Editing a minibinder against an actinomycete general stress protein

A proline sits in a helix near the target's N-terminus, beside a strand that offers its backbone for pairing. The target is an FMN-binding split barrel domain-containing general stress protein from Actinomycetes, and the binder is a 70-residue miniprotein. All structures and effects on binding described here are computed predictions, not laboratory measurements.

Target sequence: MSDDTRSPEQIVADLIEKSPICMITTTIGPDGRLLSRPMTRQSSDFDGTLRLLAPRDGDLVSEIATNRQVNVSVQSSDGFVSVAGRAAVDDDRNAVAENWSPAVDDAWFPDGSEEATSILVHADSAEYWDSSGSSIAHIASFVRAAVSRDDRAPDMGDSGTVEL

Starting binder: SPSDIKVASARIDFLPDGKTVDVTVTVRYRDNGVPREFSVTARGYPTPKAAYEAAFPKARARLAEIEAAN

Structure prediction before any mutation:
Amino acid sequence: MSDDTRSPEQIVADLIEKSPICMITTTIGPDGRLLSRPMTRQSSDFDGTLRLLAPRDGDLVSEIATNRQVNVSVQSSDGFVSVAGRAAVDDDRNAVAENWSPAVDDAWFPDGSEEATSILVHADSAEYWDSSGSSIAHIASFVRAAVSRDDRAPDMGDSGTVEL
Amino acid sequence: SPSDIKVASARIDFLPDGKTVDVTVTVRYRDNGVPREFSVTARGYPTPKAAYEAAFPKARARLAEIEAAN
Repeated sequence: MSDDTRSPEQIVADLIEKSPICMITTTIGPDGRLLSRPMTRQSSDFDGTLRLLAPRDGDLVSEIATNRQVNVSVQSSDGFVSVAGRAAVDDDRNAVAENWSPAVDDAWFPDGSEEATSILVHADSAEYWDSSGSSIAHIASFVRAAVSRDDRAPDMGDSGTVEL
Repeated sequence: SPSDIKVASARIDFLPDGKTVDVTVTVRYRDNGVPREFSVTARGYPTPKAAYEAAFPKARARLAEIEAAN
């Protein structure tokens, strides 16, 4: 069996499906400051769109209304995905309730689905790094070489992987 | 040489027509022991699989040229 027989879209979908929790990054303010926070992802095949749950009256909803450009990142034991896209609020109460996953969503919204709304992220790009060894080993090797050579830019001490 | 091709990452760009994609493959290699990367993009394909399959031969050819040039 070749480990890399899956298509790129299958790899992205598989990596996303392994974790129901992701990080979403939004802009907060006119200077372009970025904030990230964890969110639960509602189950769906990745077809260029992600569906996430957020507090209905929380800061994320207002941040998206101000600037819909977002990043959603997923990290798992098998690798990483970075999705750059455009977010929109989808407050269809039936869809929120019908797509509710008690195993995860009850922990995040203990007072029930009425406290949650959906955020749709329409992907402009999806990039993945496969943890089968080659991608992650390459990153670690690059950082190690940079730290141990004279071209090590910051004198930050022992942080061999932090400077990526 | 094909034994030295290491894909560091792949990025799918979903084009505005909603029907086609670009795929960028980033390849790592060693230049006199120093790790380096380059990227190759295949543009305007109906699926990420098709774009990736088109990008990979381009990446292999570029690596061969780099190896020949030292």

Each variant makes one edit to the parent sequence, meaning the best binder so far, and is compared with it.

Q: What does K49Y do in the binder's helix?

A: Predicted affinity decreases. Lys49 rests against target Ser7 and hydrogen-bonds through its backbone to target Glu9. Tyrosine leaves no reliably placed complex, perhaps because its ring fits less easily than a flexible chain. Lysine stays.

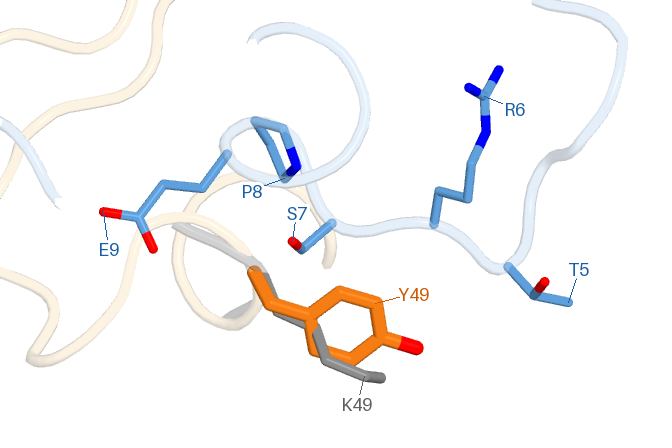
K49Y, with the old side chain in gray, the new in orange, and target residues Thr5 through Glu9 in blue. Only one of the repeated predictions is pictured each time, with dashes for its possible hydrogen bonds; only those that persist from model to model count as bonds in the text.

Q: How does I12K fare in the binder's first strand?

A: It underperforms badly in silico. Ile12 touches target Pro8 and pairs its backbone with target Ala126. The lysine variant has no dependable pose, plausibly because a charge is costly to bury beside proline's nonpolar ring.

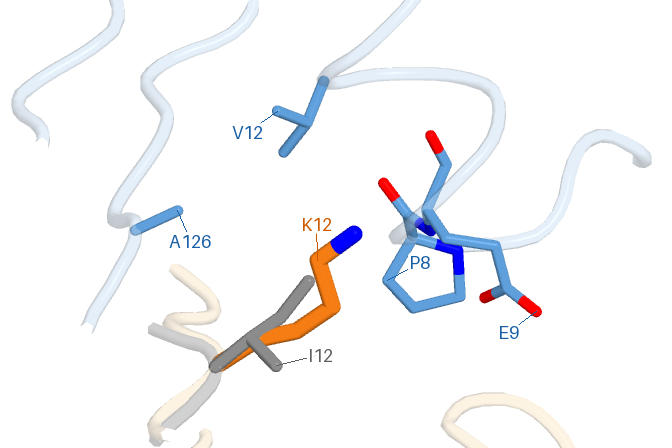
I12K overlaid on the parent's pose, with target Pro8, Glu9, Val12 and Ala126.

Q: What about S9E, on the same strand?

A: Predicted affinity decreases sharply. Ser9 hydrogen-bonds to target Glu127 and nestles against it and target Trp129. With glutamate, the binder's placement is uncertain. Crowding is a likely cause, possibly compounded by repulsion between the acids.

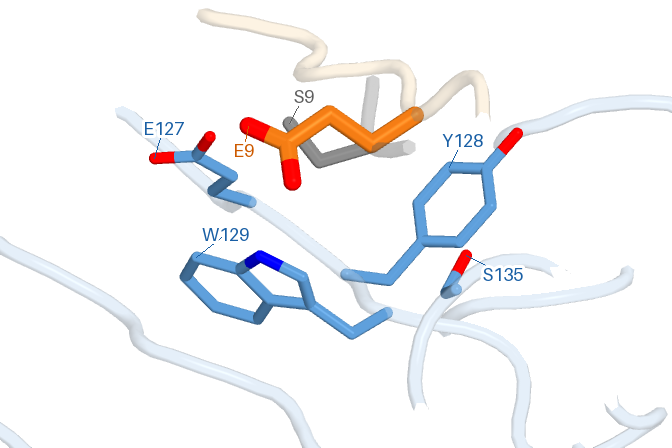
S9E overlaid on the parent's pose, with target Glu127, Tyr128 and Trp129.

Q: What follows from F56L in the helix?

A: The variant outperforms in silico and becomes the parent sequence. Neither side chain keeps a steady hold on the target here, so although the binder shifts position, direct contacts do not explain the gain.

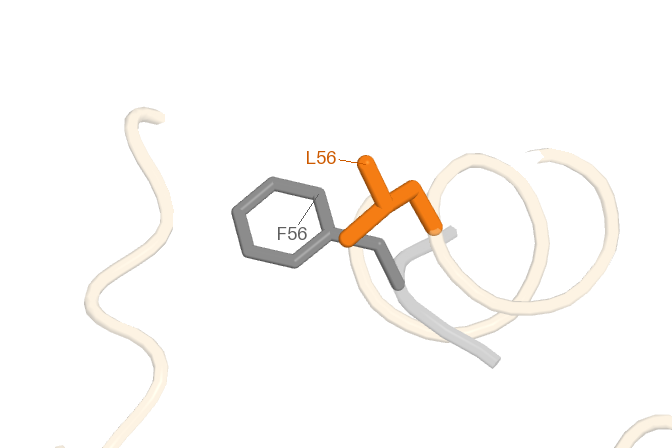
F56L, with no target residue near enough to draw.

Q: How does A10M affect the first strand?

A: Predicted affinity decreases, so alanine remains. Methionine preserves alanine's packing and backbone pairing with target Tyr128 and also reaches target Pro8. However, the binder moves, and its Arg28 loses target His138. The long side chain may need more room than is available.

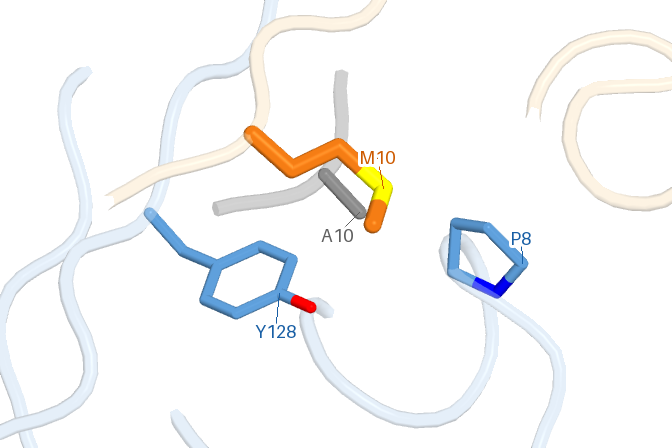
A10M beside target Pro8 and Tyr128.

Q: What happens with S9D?

A: There is a large decrease in predicted affinity. Serine's hydrogen bond to target Glu127 and contact with target Trp129 give way to an uncertain pose. Aspartate is shorter than glutamate, but still bigger than serine and negatively charged, so the same problems may apply.

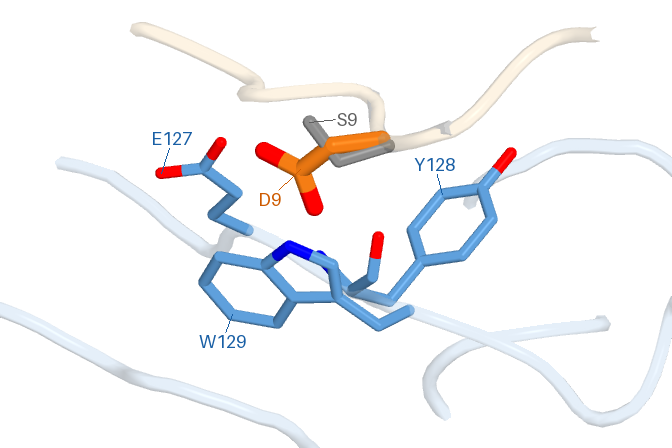
S9D overlaid on the parent's pose, with target Glu127, Tyr128 and Trp129.

Q: Where does F14S, farther along the strand, leave the design?

A: It underperforms in silico. Phe14 lies against target Phe46, Ala123, Asp124 and Ser125, whereas serine retains only the backbone hydrogen bond to Asp124. As the pose changes, binder Arg11 loses target Ser125 and binder Pro48 loses target Pro8, suggesting that the ring helps seat its neighbours.

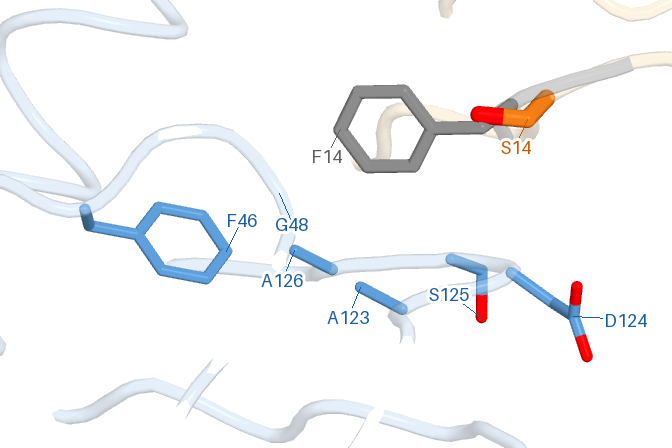
F14S with target Phe46, Gly48 and Ala123 through Ala126.

Q: And F14Y?

A: Predicted affinity is about level, and phenylalanine is retained. Tyrosine keeps the backbone bond to target Asp124, touches target Gly48, Ala123 and Asp124, and hydrogen-bonds to target Glu9. The shifted binder gains backbone pairing between its Ala8 and target Asp130, but its Ser9 loses the bond to target Glu127. Such trades may cancel out.

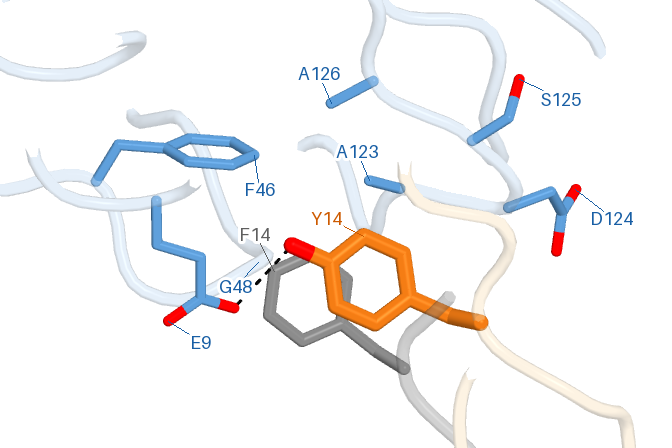
F14Y with target Glu9, Phe46, Gly48 and Ala123 through Ala126.

Q: What is the effect of I12H?

A: The variant underperforms by a wide margin in silico. No convincing arrangement replaces isoleucine's contacts with target Pro8 and Ala126. Together with lysine, histidine suggests that polar side chains suit this spot poorly. Isoleucine is both hydrophobic and well suited to a strand.

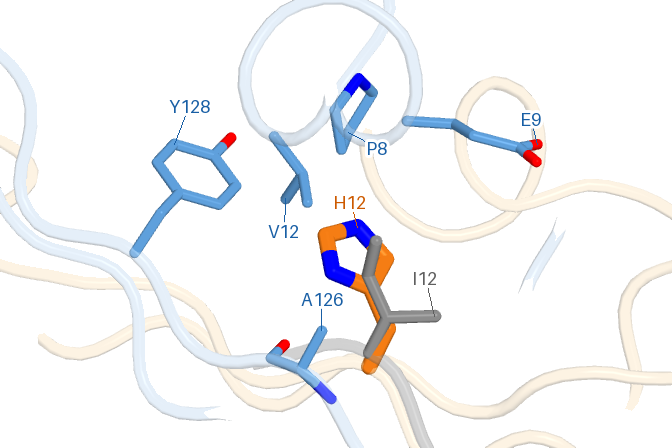
I12H overlaid on the parent's pose, with target Pro8, Glu9, Val12, Ala126 and Tyr128.

Q: How does P48S play out in the helix?

A: Predicted affinity increases, and the edit is carried forward. Like proline, serine touches target Pro8 and Glu9, but it adds hydrogen bonds to Glu9's backbone and side chain. Proline has no donor to offer, which may explain the difference. Binder Ile12 and Phe14 now reach that glutamate too.

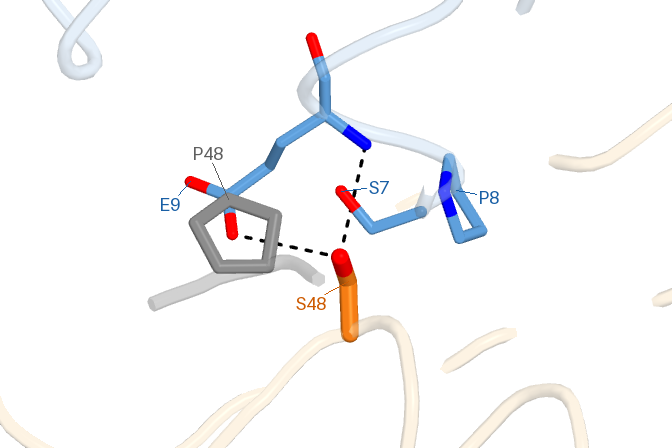
P48S beside target Ser7, Pro8 and Glu9.

Q: What does E37Q do in the third strand?

A: Predicted affinity is essentially unchanged, so the parent sequence stands. Glu37 has no consistent target partner. In a shifted pose, glutamine meets target Ala145 and Ala146 and hydrogen-bonds to the latter's backbone, yet these extra contacts bring no evident benefit.

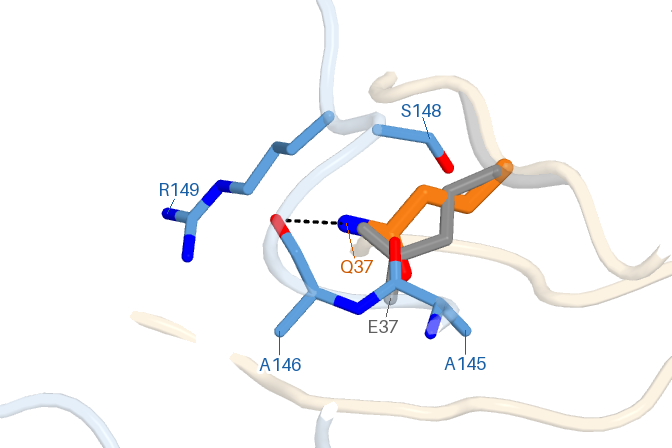
E37Q with target Ala145, Ala146, Ser148 and Arg149, the parent overlaid on the new pose.

Q: How does S9W compare?

A: It underperforms heavily in silico. Tryptophan still hydrogen-bonds to target Glu127 and touches target Trp129, and binder Phe14 gains target Gly48, so the contacts alone do not account for the drop. The binder does move, and all three replacements are consistent with a need for a small residue.

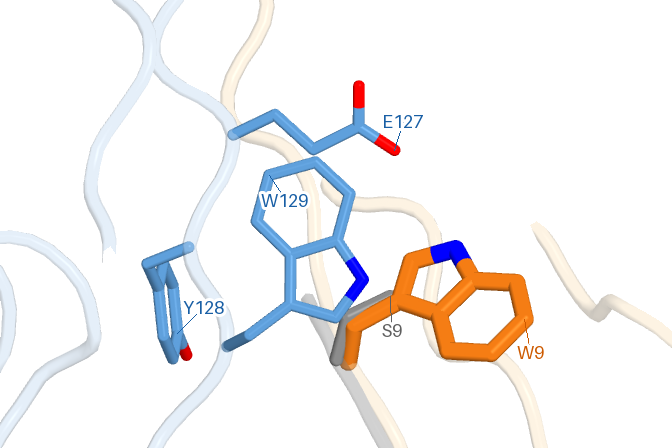
S9W beside target Glu127, Tyr128 and Trp129.

Q: What comes of A10V?

A: This variant outperforms in silico, and valine joins the parent sequence. The pose adjusts, keeping the packing and backbone bond with target Tyr128 and adding target Pro8. Methionine also reaches Pro8, so the advantage probably lies in valine's compact, branched shape, which favors strands.

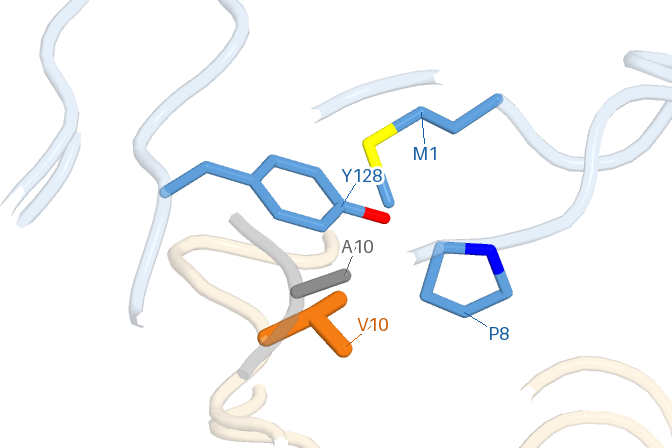
A10V with target Met1, Pro8 and Tyr128.

Q: What about R60I, farther along the helix?

A: Predicted affinity increases, and the edit is kept. Arg60 has no lasting target contact, while isoleucine meets target Val143. The binder resettles, bringing its Val7 against target Ile139. A nonpolar side chain seems a better match for this hydrophobic face of a target helix.

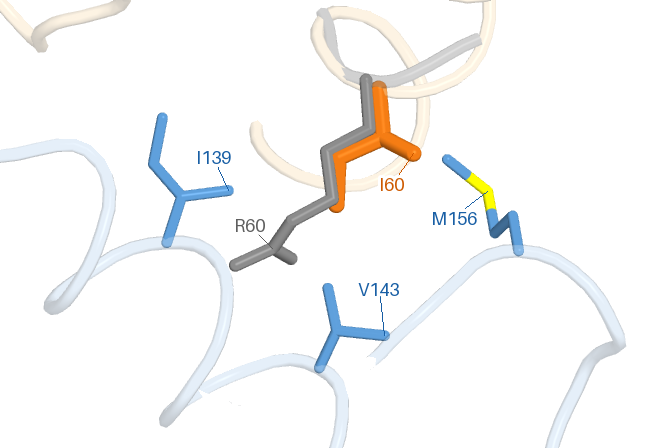
R60I with target Ile139, Val143 and Met156, the parent overlaid on the new pose.

Q: What happens with S48I?

A: Predicted affinity decreases steeply, so serine stays. Isoleucine still touches target Pro8 and Glu9 but gives up both hydrogen bonds. In the altered pose, binder Val10 and Ile12 lose target Pro8, and binder Arg11 loses target Ser125. Both the missing hydroxyl and the added bulk could contribute.

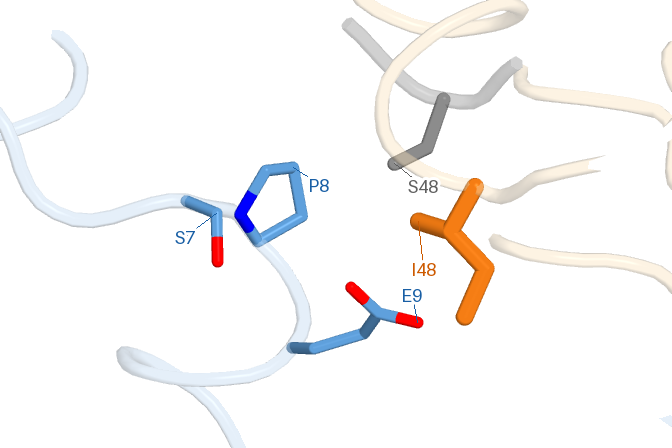
S48I beside target Ser7, Pro8 and Glu9.

Q: How does F14V fare?

A: It underperforms in silico and is set aside. Valine keeps the packing and backbone bond with target Asp124 but lacks phenylalanine's reach to target Glu9, Ala123 and Ser125. The binder shifts, and its Ser48 loses a hydrogen bond to Glu9. Hydrophobicity alone apparently cannot replace a broad aromatic ring.

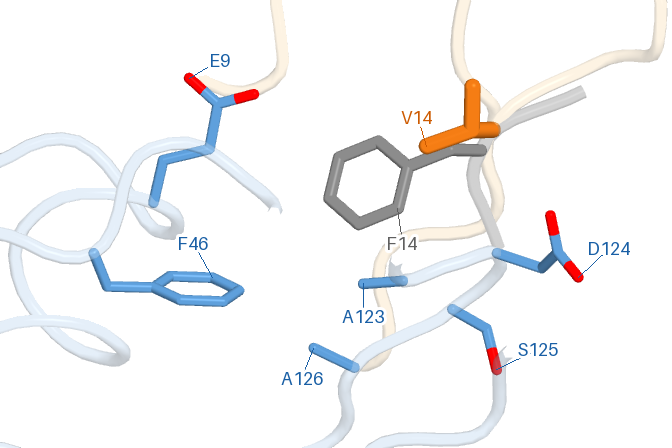
F14V with target Glu9, Phe46 and Ala123 through Ala126.

The best design combines F56L, P48S, A10V and R60I. It far outperforms the start in silico, and its interface is predicted with confidence.

Final binder: SPSDIKVASVRIDFLPDGKTVDVTVTVRYRDNGVPREFSVTARGYPTSKAAYEAALPKAIARLAEIEAAN

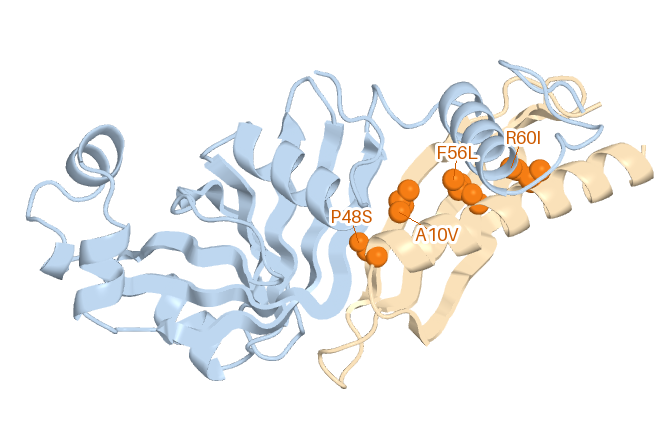
The final complex, with the target pale blue, the binder pale orange and side chains that differ from the start as orange spheres.

The predictions favor a binder strand whose positions 10, 12 and 14 pair with the backbone of target Tyr128, Ala126 and Asp124. Along it, they prefer a small serine at 9 beside target Glu127, compact valine at 10 and hydrophobic isoleucine at 12 against target Pro8, and an aromatic ring at 14.

In the binder's helix, they favor serine at 48 to hydrogen-bond with target Glu9, and lysine over tyrosine at 49. Leucine at 56 and isoleucine at 60 meet target Phe142 and Val143 in the final model. The choices to avoid, by these predictions, are acidic or bulky residues at 9, long methionine at 10, polar residues at 12, small ones at 14 and a bulky nonpolar one at 48.